# A nanobody against Mycoplasmopsis synoviae cytidine deaminase

## The target surface

The binder covers a patch of cytidine deaminase from Mycoplasmopsis synoviae made of a helical face, a short piece of strand and neighbouring loops.

Target sequence: MTKEKTFFNKLQELLKKSYSPYSKFQVSAIAVDNNDNEYEGVNVENASFPCTVCAETLALSASVLRGSKPGTFKEIHILSSSDNYISPCGLCRQVMSEFMHDDAKIYQYSQNGDYRLETLSEILKHPVRRDDIKSK

Starting nanobody: DVQLVESGGGVVQPGGSLRLSCVASGYSSEIVLMGWYRQAPGKEREKVAHIFDTGVTMYADSAKGRFTISRDESKNTVYLQMNSLRPEDTAAYYCRAAEFLKPEYYWGQGTLVTVSS

Numbering runs sequentially along each chain, without an antibody scheme. The target's helical face carries K5, F8, N9, Q12, E13, L15 and K16. Its strand supplies G113, D114 and Y115, and its loops supply K24, Q26, S81, D83, Q111 and N112.

Every structure and every effect on binding here comes from computation, not experiment. Each round mutates the current lead, the best design so far, and is compared with it.

## Position 56 and the CDR3 loop

Round 1 tests V56Y with A98Y, and the binder is likely much looser than the starting design. V56, in CDR2, rests against the target's Q12, E13 and K16, while A98, in CDR3, only grazes its N112. The variant has no reliable modelled pose. Either large ring might crowd the interface, but their effects cannot be separated.

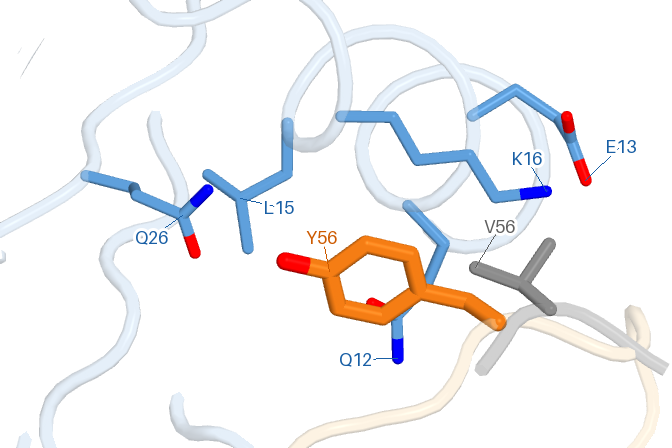
V56Y near the target's Q12, E13, L15 and K16, with the old side chain gray, the new one orange and target residues blue. Dashes in these pictures mark polar contacts in a single prediction; the description keeps to bonds found in a majority of the models.

For round 2, consider K102P with Y105F: predicted affinity is greatly lowered. In the current lead, the backbone of K102 hydrogen-bonds to the target's N112, and Y105 lies against its D83. Proline restricts the backbone and phenylalanine lacks tyrosine's hydroxyl. With no trustworthy pose, either could be responsible.

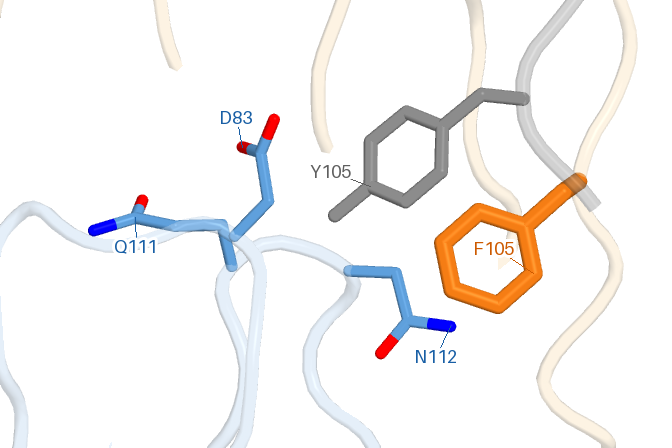
Y105F beside the target's D83, Q111 and N112.

With Y105T alone, in round 3, the modelled interaction is severely undermined. Again the binder cannot be placed with confidence. Threonine keeps a hydroxyl but is far shorter, which suggests that tyrosine's ring and reach matter beside the target's D83.

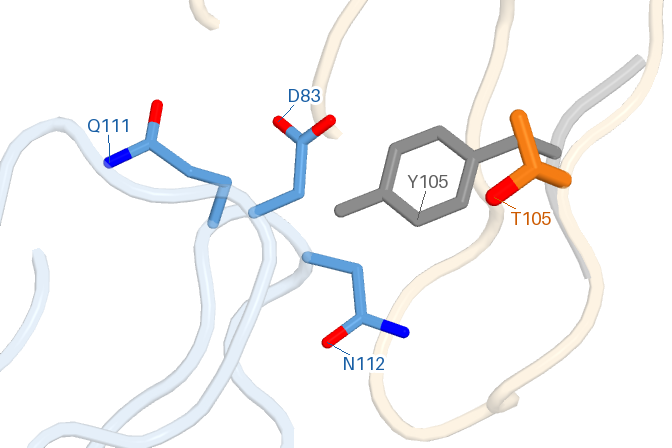
Y105T with the target's D83, Q111 and N112.

## CDR2 along the helical face

Round 4 brings F52Y, which is predicted to bind the target more tightly. F52 sits against the target's F8 and Q12. Y52 keeps the Q12 contact, trades F8 for Q111 in this model, and hydrogen-bonds to Q111. The binder's M58 also picks up the target's K16. The added hydroxyl plausibly lets one residue link helix and loop. This variant becomes the current lead.

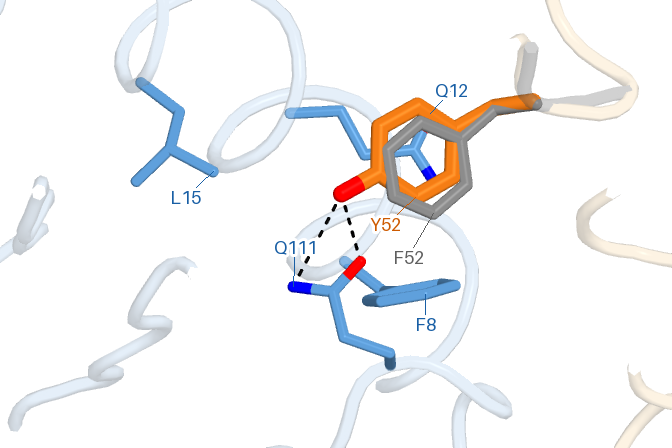
F52Y among the target's F8, Q12, L15 and Q111.

Applied together in round 5, M58W and E99N are predicted to be highly detrimental. M58 lies across the target's L15, K16 and Q26, whereas E99, in CDR3, hardly reaches its N112. No dependable pose emerges. Rigid tryptophan may fit poorly where flexible methionine settles, but the lost charge at 99 could also matter. Neither mutation is kept.

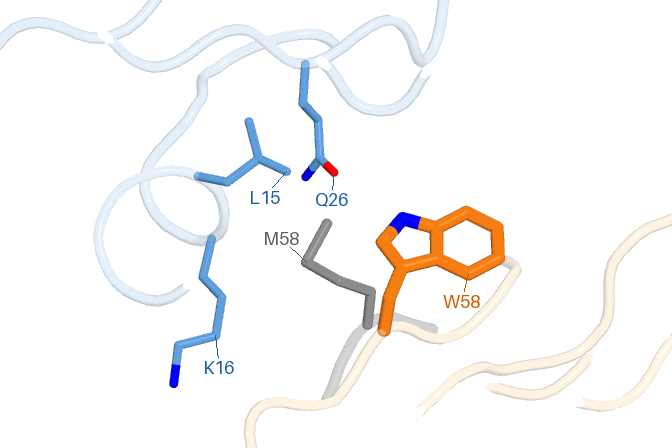
M58W near the target's L15, K16 and Q26.

## The strand edge and its neighbours

In round 6, predicted binding of the L101R variant is improved. L101, in CDR3, forms a backbone-to-backbone hydrogen bond with the target's N112 and leans on its D114. Arginine preserves both and adds a hydrogen bond to the backbone of the target's G113. A long, positive side chain probably suits the acidic D114 better than leucine does, although no salt bridge is seen. R101 is carried forward.

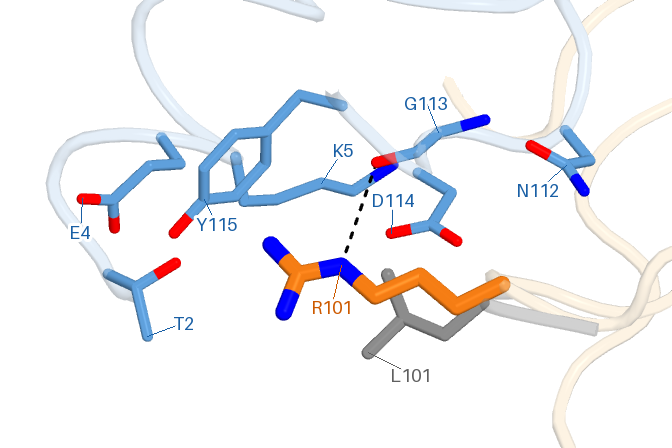
L101R with target residues including N112, G113, D114 and Y115.

Round 7 pairs T54S with R101K, and the binder is likely tighter than the current lead. Like threonine, S54 touches the target's N9 and hydrogen-bonds to its Q12. K101 retains the N112 and D114 contacts but gives up the bond to G113. The binder's V56 also loses the target's K16, and M58 loses Q26. These contacts do not explain the gain, and this round alone cannot credit either mutation. Both enter the current lead.

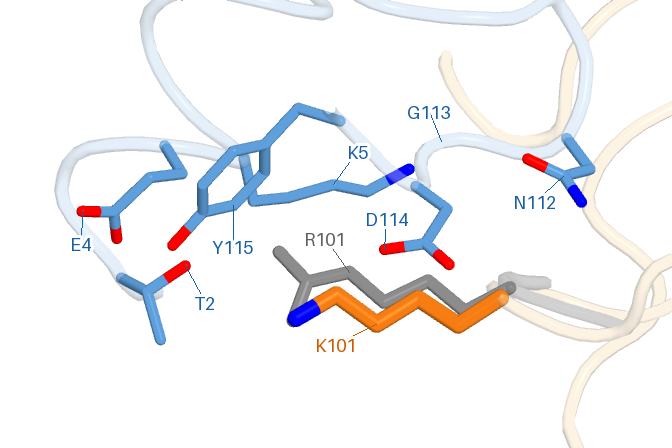
R101K with target residues including N112, G113, D114 and Y115.

Now consider Y105H, in round 8: expected affinity is lowered. In the current lead, Y105 both rests on the target's D83 and hydrogen-bonds to the backbone of its N112. Histidine keeps only the D83 contact, presumably because it is too short to span both loops. Tyrosine stays.

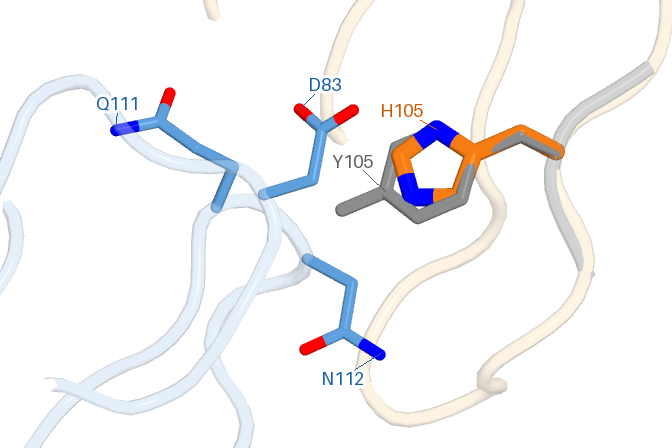
Y105H beside the target's D83, Q111 and N112.

Under K101P, in round 9, the computed interaction is undermined. Proline still touches the target's D114 and its backbone still bonds to N112, but the backbone-to-backbone pairing is gone. The binder's F100 shifts from the target's K5 to D114, while V32 gains F8 and A98 gains N112. Proline has neither a backbone NH nor a charge, and those losses may outweigh the new packing. Lysine stays.

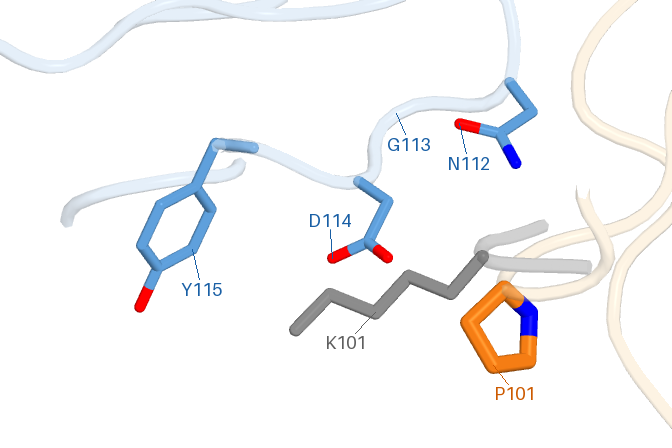
K101P against the target's N112, G113, D114 and Y115.

## Contacts around Q12, D83 and N112

Round 10 combines S54R and Y105R, and the variant is predicted to bind far more loosely. The mutations replace a small hydrogen-bonding partner of the target's Q12 and the ring between its D83 and N112. Arginine might seem a natural match for D83, yet no credible pose results, and the two mutations cannot be judged separately. Both are dropped.

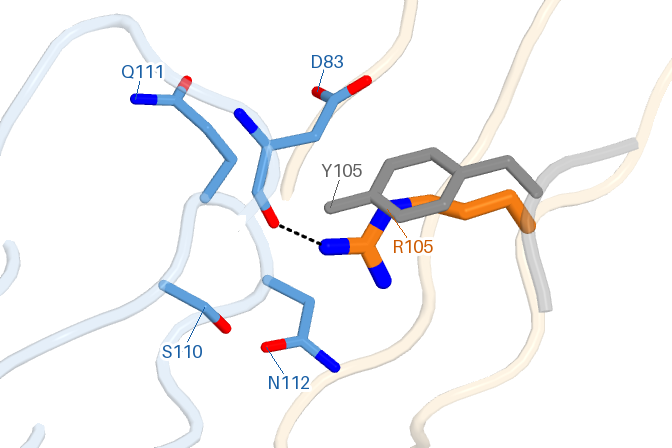
Y105R near the target's D83, S110, Q111 and N112.

Applied to the current lead in round 11, V32S and R96K are predicted to be strongly detrimental. In CDR1, valine's packing on the target's N112 gives way to a hydrogen bond from serine to that residue's backbone. In CDR3, K96 maintains arginine's salt bridge with the target's D83, and Y105 gains a bond to the D83 backbone. Extra hydrogen bonds thus guarantee nothing. Lost nonpolar packing or lysine's different geometry could be at fault, and neither mutation is kept.

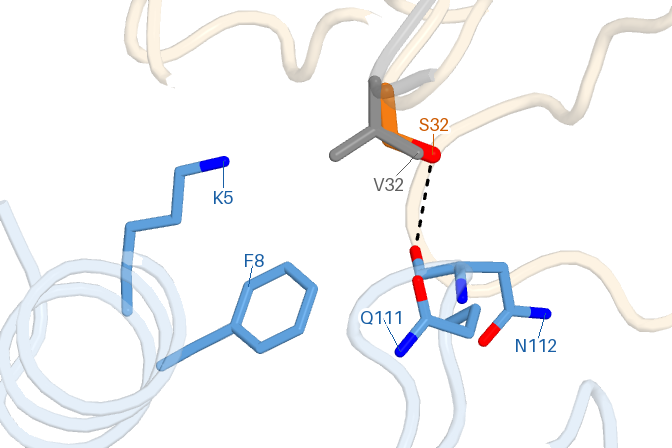
V32S with the target's K5, F8, Q111 and N112.

In round 12, predicted binding of the S54T variant is impaired. Both residues touch the target's N9 and bond to its Q12, and the binder's M58 even regains Q26. This reversal isolates position 54: with K101 present, serine is preferred, and it stays. Threonine's extra methyl may be awkward here, though the contacts do not show why.

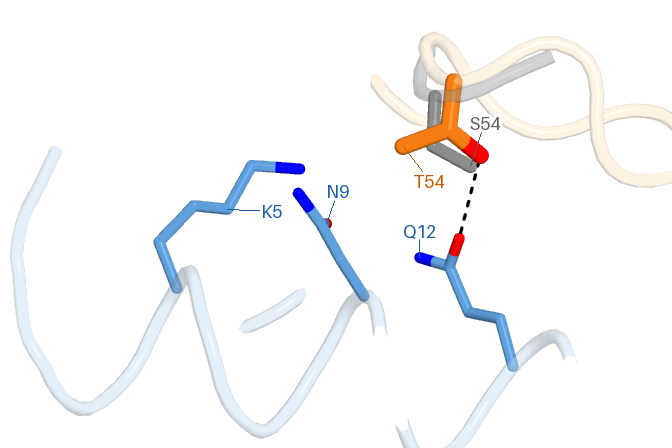
S54T beside the target's K5, N9 and Q12.

Round 13 tests Y52I, and the binder is likely much looser. Y52 now contacts the target's F8, Q12 and Q111. Isoleucine keeps the first two and adds N9, but loses Q111 and its hydrogen bond. CDR2 contacts rearrange: S54 loses its bond to the target's Q12 as H50 gains one, T57 bonds to K16 through its backbone, and M58 moves from K16 to Q26. Together with round 4, this suggests that tyrosine's reach to Q111 helps seat the loop. Y52 remains.

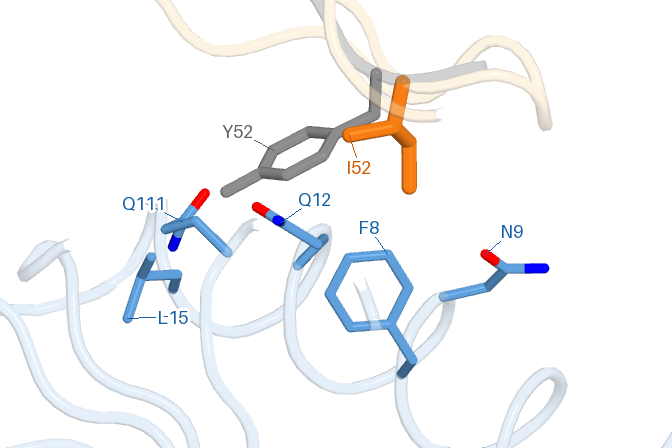
Y52I among the target's F8, N9, Q12, L15 and Q111.

For round 14, consider V32A with L33I, both in CDR1: predicted affinity is lowered. Alanine still meets the target's N112, and isoleucine, like leucine, only brushes its Q111. The contacts leave the decline unexplained, although a smaller side chain at 32 or altered branching at 33 could loosen the fit. The current lead stands.

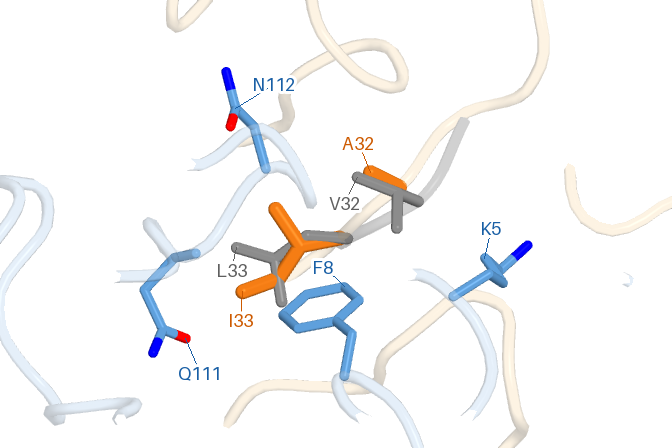
V32A and L33I near the target's K5, F8, Q111 and N112.

With R96S, in round 15, the modelled interaction is badly undermined. Arginine's salt bridge with the target's D83 disappears, and serine makes no lasting target contact. A new hydrogen bond from the binder's Y105 to D83 apparently cannot replace the charge pair, so R96 stays.

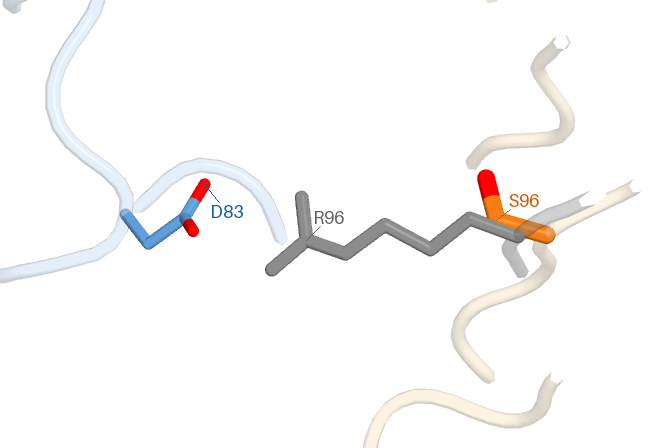
R96S opposite the target's D83.

## What this target wants

The best design is the round 7 variant, carrying F52Y, T54S and L101K relative to the start. It has a confidently modelled interface and is predicted to bind far better than the starting nanobody.

Final sequence: DVQLVESGGGVVQPGGSLRLSCVASGYSSEIVLMGWYRQAPGKEREKVAHIYDSGVTMYADSAKGRFTISRDESKNTVYLQMNSLRPEDTAAYYCRAAEFKKPEYYWGQGTLVTVSS

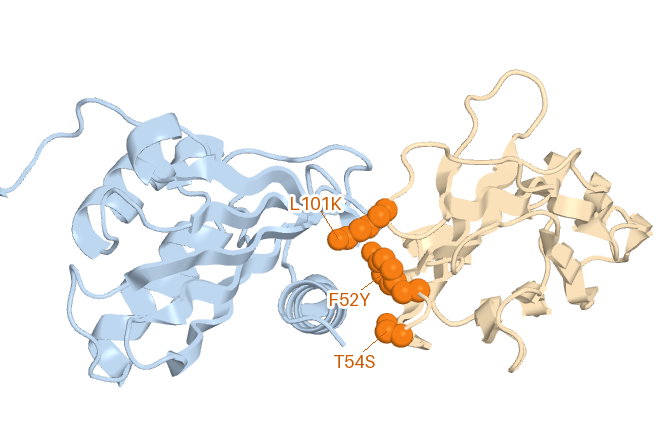
The whole final complex, with the target pale blue, the binder pale orange and side chains that differ from the start as orange spheres.

Along the helical face, the predictions favor tyrosine at binder position 52, packing on the target's F8 and Q12 while bonding to Q111, and a small serine at 54 bonding to Q12. The binder's V56 and M58 add packing, and its D53 and D61 pair with the target's K5 and K24, though none of these four is tested alone.

At the loops and strand, the predictions favor arginine at 96 facing the target's D83, and tyrosine at 105 spanning D83 and N112. Position 101 does best with a long, positive side chain beside the target's D114 and a backbone free to pair with N112. The binder's V32 and K102 also meet N112, while F100 covers the target's K5 and G113.

The predictions argue against isoleucine at 52, serine at 96, proline at 101 and shorter side chains at 105. Bulkier residues at 54, 56, 58 or 98, smaller ones at 32 and proline at 102 also warrant caution, though apart from threonine at 54 they appear only in paired mutations.